# Side-chain swaps in a nanobody against acylphosphatase

The target was acylphosphatase from Lachnospiraceae: MGYVRKKVLFYGYVQGVGFRYFAKMNAQRFNVTGFVENLYDGSVHMEVEGKDYVVDAYLKTLQKGNRYIDVQRMDIKDIPLKGDKSFKVRDYF

The starting nanobody, numbered sequentially along its chain, was: QVQLQESGGGLVQAGGSLRLSCAASGSSSSIDIAGWYRQAPGKQREFVAISVDGNSVYAGSVKGRFTISRDNAKNTVYLQMNSLEPEDTAVYYCNVLISKEYYWGQGTQVTVSA

Here is the predicted structure of the unmutated complex.
């Protein structure tokens, strides 16, 4: 039962729909750390760190979205731990 | 409008069992995501269990001891808690997704004595 860090790209109706706030709110509830940011191509980039089973549940929850958020694809890659102390929304353009 | 009724909490000795229930009323739609969270005094709320798309995922500290289940006909979510330990002492909250909206229960206290 290990700590993981994942790089995630979210595609779909994920910008301008409150997704980054949704991701931060759920990150606090699941007690995971990292960041989320919009990219130029309309996708959302995340790095998330925590216990492996918690990160898995967190990402499944985000994939379900809500009435405004429609996640159509997630690309997930394991990356090295960085030891973030919080979860942050990054403004990127 | 959706209302959640939680029940099943209480005081139990270590090694014992409790079953929490969370019944949703006020909507014709079924529960899409069902989850249980807990918060011990002085700690942050933590994930316990989630049921999504017919799959169940558990926190490592409760895996093998706790089981999330549903009765879709009653629009009710359950958490069966076996082999309880003092470290399981917390306020337990259900959280459900119905018609793209999330709802939280008011919480039920579970206290596990040595």
């Amino acid at each position: 039962m290990g700590y993981v860090r994942k790089k995630v790209l979210f595609y779909g109706y994920v910008q301008g729909v409150g997704f980054r706030y949704f991701a931060k709110m759920n990150a606090q509830r699941f007690n995971v750390t990292g960041f989320v940011e919009n990219l130029y191509d309309g996708s959302v980039h995340m790095e998330v760190e925590g216990k492996d089973y918690v990160v898995d549940a967190y990402l499944k929850t985000l994939q379900k979205g809500n009435r405004y958020i429609d996640v159509q694809r997630m690309d997930i890659k394991d990356i090295p731990l960085k030891g973030d102390k919080s979860f942050k929304v990054r403004d990127y353009f | 409008q959706v209302q959640l009724q939680e029940s099943g909490g209480g005081l139990v000795q270590a090694g014992g069992s409790l079953r929490l229930s969370c019944a949703a009323s006020g909507s014709s739609s079924s529960i899409d995501i069902a989850g249980w969270y807990r918060q011990a005094p002085g700690k942050q709320r933590e994930f316990v269990a989630i049921s999504v798309d017919g799959n169940s995922v558990y926190a490592g500290s409760v895996k093998g001891r706790f089981t999330i289940s549903r009765d879709n006909a009653k629009n009710t979510v359950y958490l069966q808690m076996n082999s309880l330990e003092p470290e399981d002492t917390a306020v337990y909250y259900c959280n459900v997704l119905i018609s793209k909206e999330y709802y939280w229960g008011q919480g039920t206290q579970v206290t596990v004595s040595a």

All structures and binding outcomes here were computed predictions, and none was measured in an experiment.

## The loops around target K64

Round 1 made the swap D53N in the binder's CDR2, and it was predicted to impair binding. D53 had formed a salt bridge with K64, on a target helix. Asparagine has a similar shape but no charge, and the variant could not be placed reliably on the target, suggesting that the charge mattered. The starting design remained the parent, the best design so far and the basis for the next swap.

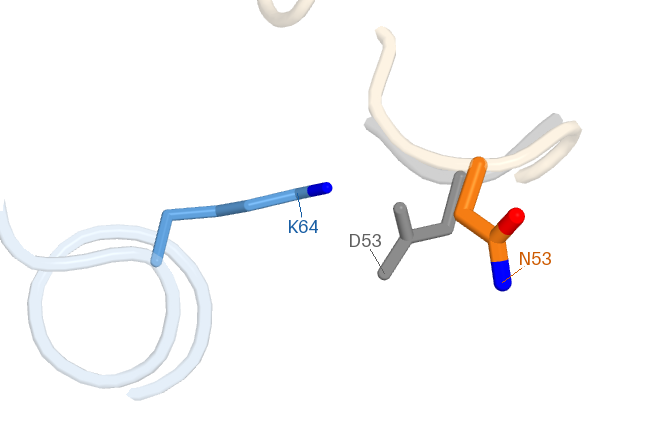
D53N beside target K64, overlaid on the parent's pose, with the old side chain gray, the new one orange and the target blue. Only one of the repeated predictions is pictured each time, with dashes for its possible hydrogen bonds; the discussion ignores those that don't recur across predictions.

Round 2 tried K100Q in CDR3, which was expected to reduce affinity. The lysine had donated hydrogen bonds to the backbone of target K64 and N66 while lying against N66 and R67. With glutamine, no convincing complex emerged. Glutamine can donate hydrogen bonds too, but it may lack the reach and positive charge that suit those backbone oxygens.

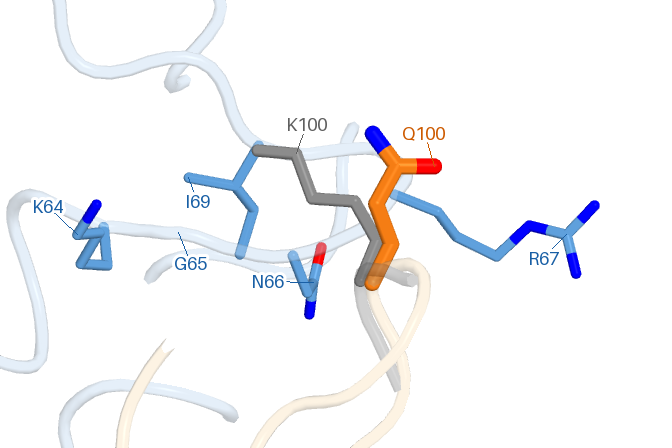
K100Q on the parent's pose, with target K64, G65, N66, R67 and I69.

In round 3, I33L in CDR1 was predicted to be beneficial. Isoleucine had rested against target K64, whereas leucine reached T61 as well, and binder L97 gained a contact with K64. Moving the side chain's branch point probably gave a closer fit to the helix in this pose. The variant became the parent.

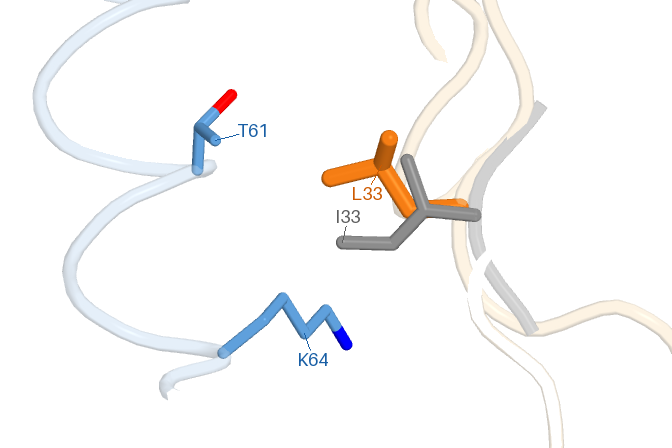
I33L with target T61 and K64.

Round 4 introduced K100D, and the predicted effect was strongly negative. The parent's lysine hydrogen-bonded to the backbone of target K64 and lay along N66 and R67, while its own backbone bonded to that of R67. The variant had no dependable binding mode. Aspartate is short and negative, likely a poor partner for carbonyl oxygens.

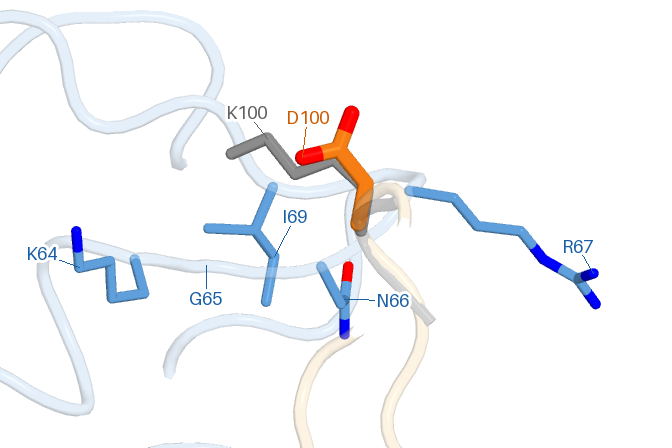
K100D overlaid on the parent's pose near target K64, N66 and R67.

## Across the three CDRs

Round 5 combined L33M/N55V/Y102R, one swap in each CDR, and scored below the parent. The nanobody adopted a different pose. Its residue 33 left target T61 and K64 for F30, and V55 leaned on target K60 and K64, where asparagine had only grazed K60. Binder Y102 had rested on target F22 and N66, but arginine found no lasting partner. Losing that aromatic contact may have hurt, although the swaps could not be judged separately.

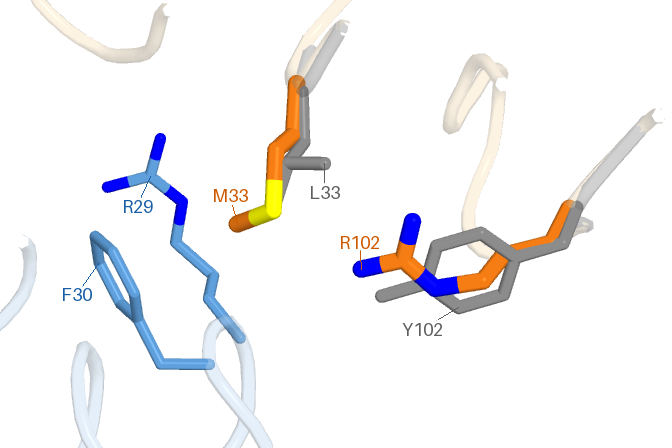
Y102R and L33M with target R29 and F30, the old binder overlaid on the new pose.

Round 6 tested D32I in CDR1, which was expected to reduce affinity sharply. D32 had lain against target K64 and formed a salt bridge to it, and without it the binder's placement became uncertain. Isoleucine cannot pair with a charge, so the parent's pose may have relied on binder D32 and D53 both engaging this lysine.

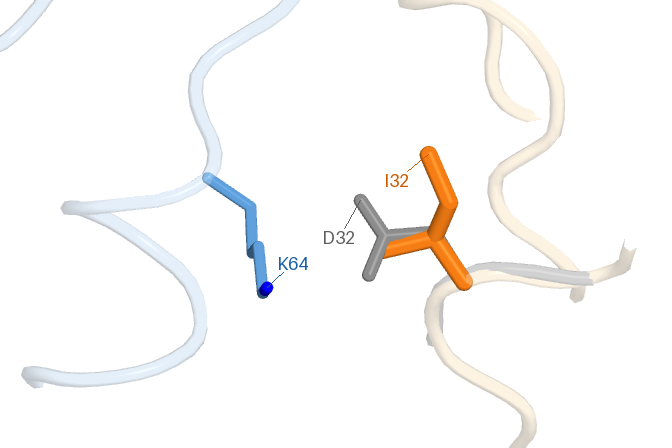
D32I on the parent's pose, next to target K64.

In round 7, Y58H/L97R/E101I was predicted to be strongly deleterious. In CDR2, Y58 had only brushed target Y53. In CDR3, L97 had contacted target K64, and E101 had formed a salt bridge with target R67. The variant yielded no credible complex. Adding a positive charge near the lysine while removing the arginine's acidic partner was a plausible cause, but no swap was isolated.

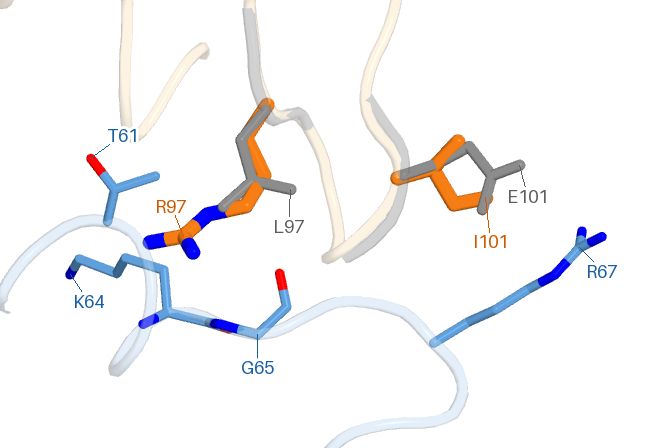
L97R and E101I overlaid on the parent's pose, with target T61, K64, G65 and R67.

## CDR2 and its neighboring loops

Round 8 made I50T in CDR2 and scored far below the parent. I50 had made only glancing contact with target F30, A57 and T61, yet the threonine variant could not be docked with confidence. Such light contacts did not explain so large a loss.

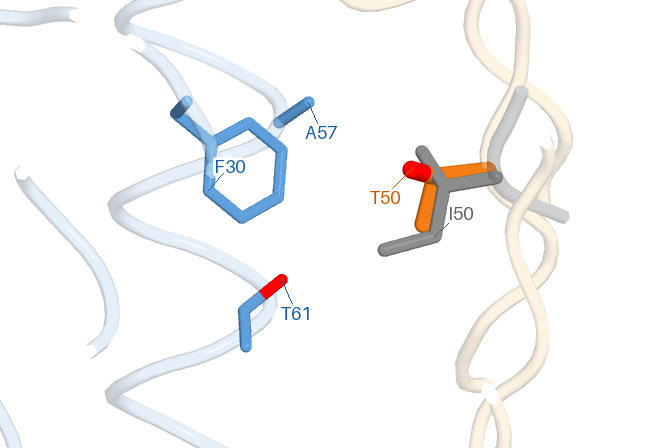
I50T with target F30, A57 and T61.

Round 9 tried S56T, also in CDR2, and was predicted to be neutral. Neither serine nor threonine held a consistent contact with the target, so the extra methyl group apparently had little to act on. The parent was kept.

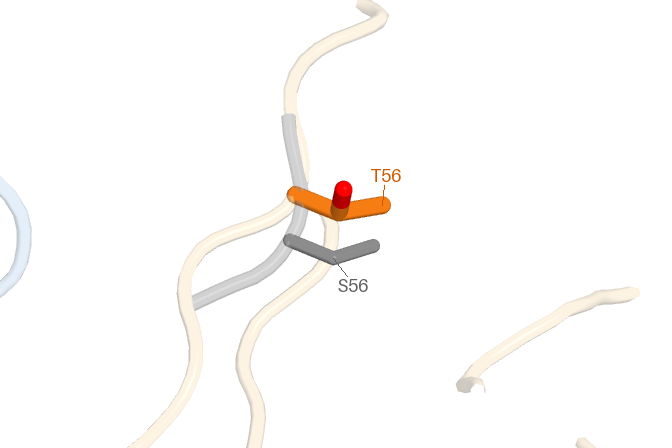
S56T, with no target residue near enough to be drawn.

Round 10 returned to CDR3 with K100L, which was predicted to impair binding severely. Leucine offered a greasy surface for target N66 and R67 but no side-chain hydrogen bond to the backbone of K64, and no reliable pose was found. Together with glutamine and aspartate, it suggested that the site favored a long chain with a positive, hydrogen-bonding tip.

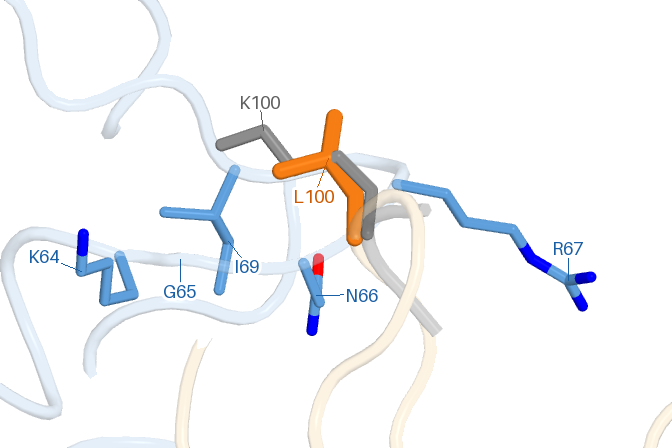
K100L on the parent's pose, beside target K64, N66 and R67.

Round 11 combined I50M/D53G/Y102I, and the predicted effect was strongly negative. The swaps altered a light contact with target F30, A57 and T61, removed a salt bridge to K64, and took away the ring that had lain on F22 and N66. The complex was left poorly defined, and any of these changes could have contributed.

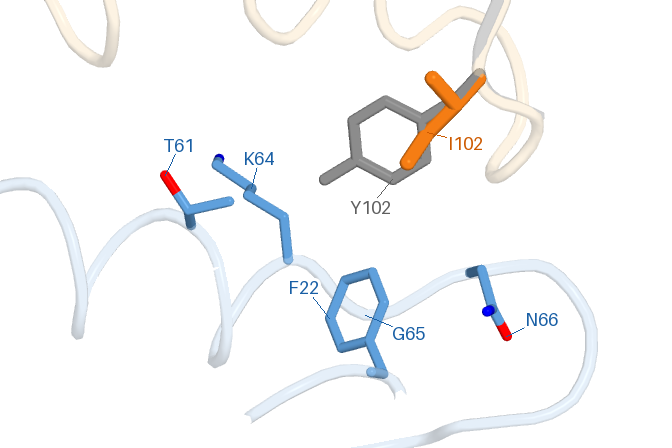
Y102I overlaid on the parent's pose, with target F22, T61, K64, G65 and N66.

In round 12, I50K was expected to reduce affinity greatly. Isoleucine had sat at the edge of target F30, A57 and T61, and the lysine variant found no clear position. A charge may be unwelcome beside that largely nonpolar patch. Since uncharged threonine had also fared badly, losing hydrophobic bulk was perhaps the shared problem in this parent.

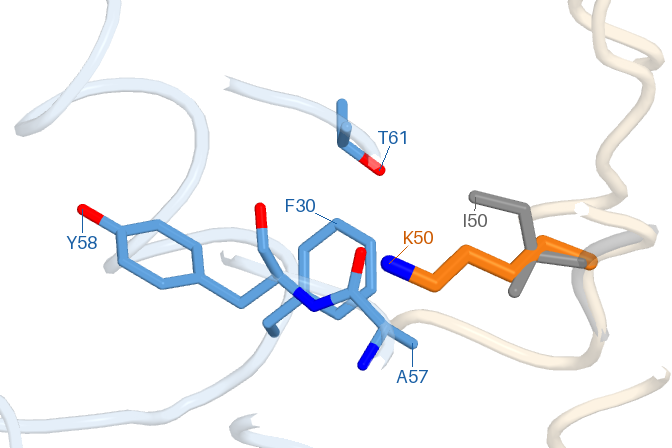
I50K on the parent's pose, with target F30, A57, Y58 and T61.

Round 13 tested D53Q, which scored far below the parent. Glutamine could not preserve the salt bridge to target K64, and the modelled arrangement was unreliable. Neutral amides of different lengths had now both fallen short, pointing to aspartate's charge as the useful feature.

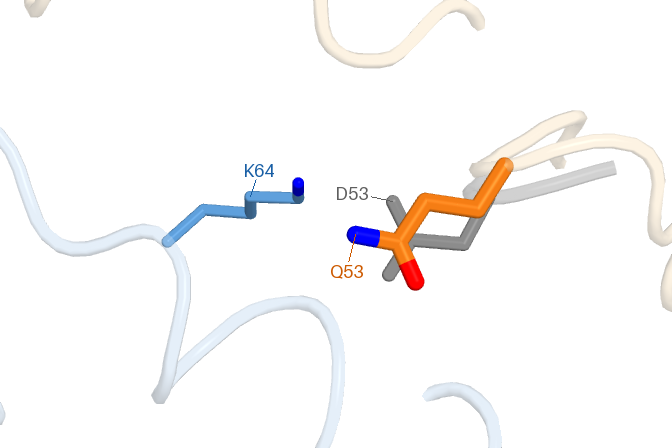
D53Q overlaid on the parent's pose beside target K64.

## Along the target helix from Y53 to K64

Round 14 placed L33K in CDR1 and was predicted to be highly deleterious. Leucine had fitted against target T61 and K64, whereas lysine gave no trustworthy pose. The swap probably traded a nonpolar contact for repulsion from target K60 and K64.

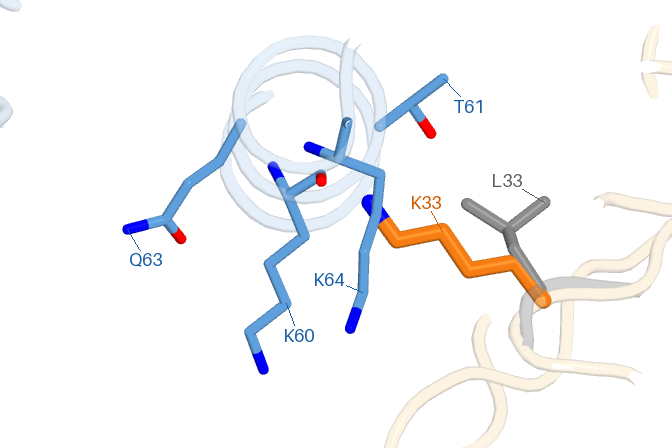
L33K on the parent's pose, with target K60, T61, Q63 and K64.

Round 15 placed N55Y in CDR2 and was expected to enhance affinity greatly. Asparagine had merely skimmed target K60, but tyrosine lay across Y53, D56, A57 and K60. Its broad ring spanned neighboring turns of the helix, which likely accounted for much of the gain.

The pose shifted too. Binder Y37 gained a hydrogen bond to target R29, binder F47 moved from target F30 to R29, and binder V52 picked up target A57. Binder D32 lost its close contact and salt bridge with target K64, so a pairing that had seemed important earlier appeared dispensable here. This variant, carrying I33L/N55Y, became the parent.

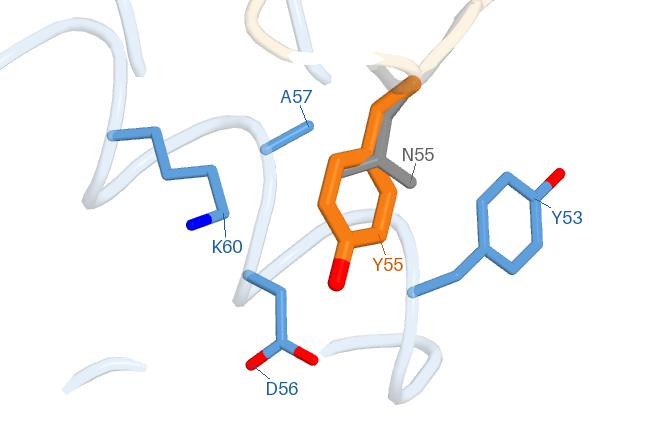
N55Y with target Y53, D56, A57 and K60, the old binder overlaid on the new pose.

Round 16 combined L33I/I50T/S56T and was predicted to improve binding. In the shifted pose, binder L33 had contacted only target T61, and restoring isoleucine added K64. Binder T50 kept the contact that I50 now made with target F30. The backbone of binder T56 hydrogen-bonded to target Y53, which serine had scarcely reached.

No single swap could take the credit. Earlier, leucine had beaten isoleucine, I50T had been very costly and S56T had been neutral, so the new pose may have changed what these positions preferred. All three swaps were carried into the new parent.

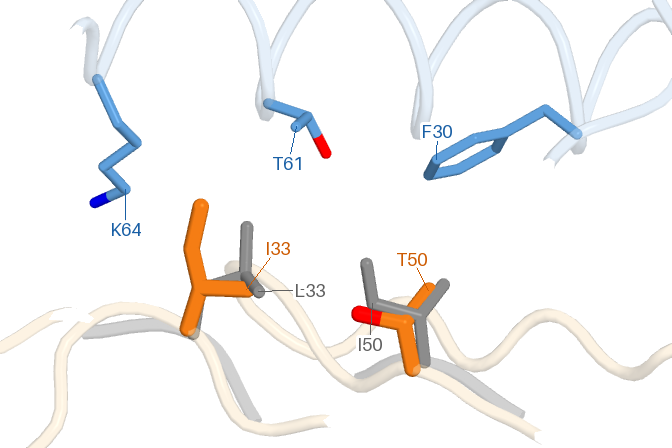
L33I and I50T with target F30, T61 and K64.

## The aromatic contacts of CDR2 and CDR3

Round 17 made Y55F, and the predicted effect was strongly negative. Phenylalanine still met target D56 and K60 but lost Y53 and A57. The residues differ only by a hydroxyl group, which may have extended or positioned the ring's contact with the helix, although no specific hydrogen bond was identified.

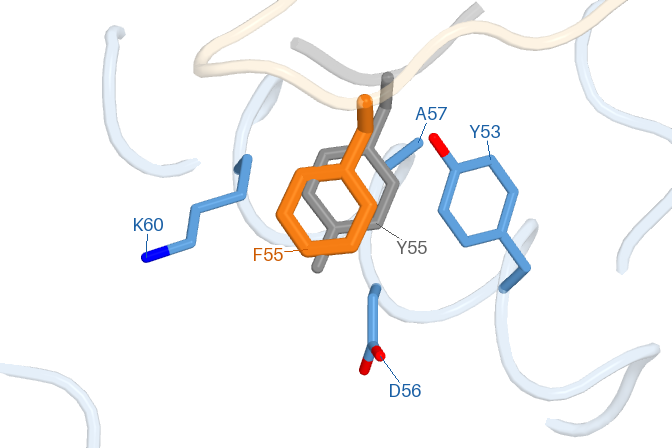
Y55F with target Y53, D56, A57 and K60.

In round 18, Y102K was predicted to impair binding severely. The CDR3 tyrosine had rested against target F22 and N66, and with lysine the binder had no well-defined placement. A flexible, charged chain was probably a poor substitute for a flat ring beside phenylalanine.

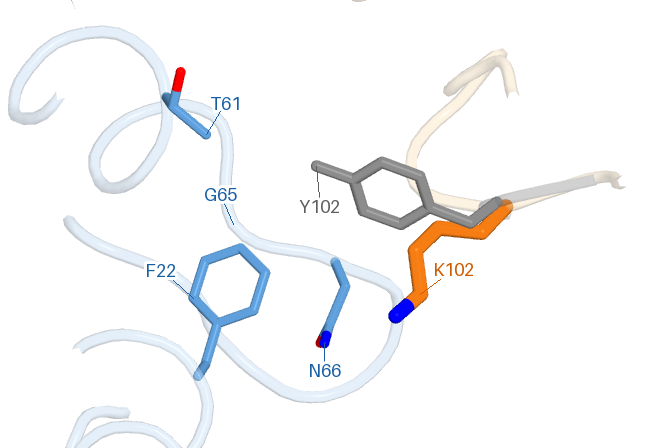
Y102K on the parent's pose, with target F22, T61, G65 and N66.

Round 19 combined D32E/Y55G/Y102G and scored far below the parent. Binder D32 had only faint contact with target K64 by then, while Y55 covered the target helix and Y102 met target F22 and N66. No convincing complex remained. Removing both rings seemed the likeliest cause, though the swaps were not tested separately.

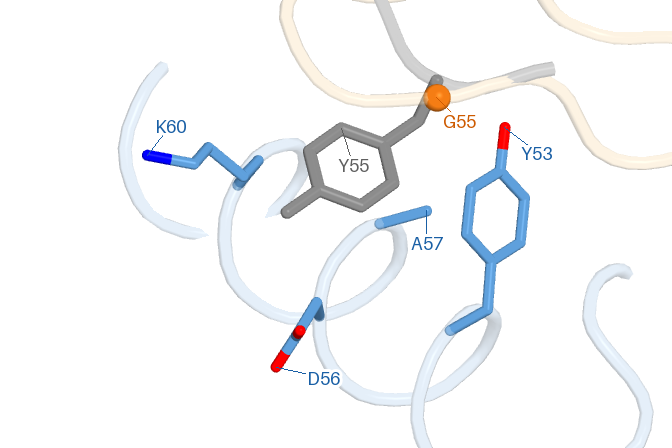
Y55G overlaid on the parent's pose, with target Y53, D56, A57 and K60.

## The whole interface

The best design came from round 16. It scored far above the start and had a confidently predicted interface. Because position 33 had returned to isoleucine, its net changes were I50T/N55Y/S56T, all in CDR2.

Its sequence was: QVQLQESGGGLVQAGGSLRLSCAASGSSSSIDIAGWYRQAPGKQREFVATSVDGYTVYAGSVKGRFTISRDNAKNTVYLQMNSLEPEDTAVYYCNVLISKEYYWGQGTQVTVSA

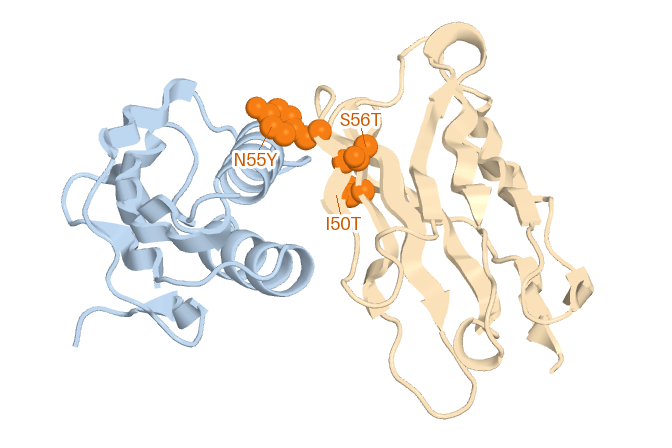
The final complex, with the target pale blue, the binder pale orange and the side chains that differ from the start as orange spheres.

The predictions favored tyrosine at binder position 55, lying across target Y53, D56, A57 and K60, and another at position 102 against target F22 and N66. They favored aspartate at binder position 53 to pair with target K64, and lysine at position 100, which in the final model hydrogen-bonded to the backbone of target K64, N66 and I69. Binder position 33 suited a branched hydrophobic residue against target T61 and K64. Binder L97 against target K64, E101 paired with target R67, and framework Y37 and F47 against target R29 supported the interface, though none was tested alone.

The predictions disfavored neutralizing binder D53, replacing K100, putting lysine at positions 33, 50 or 102, and trimming Y55 even by its hydroxyl. Preferences at binder positions 32, 33 and 50 appeared to depend on the surrounding design, so a swap rejected in one pose could be worth another try after the pose had moved.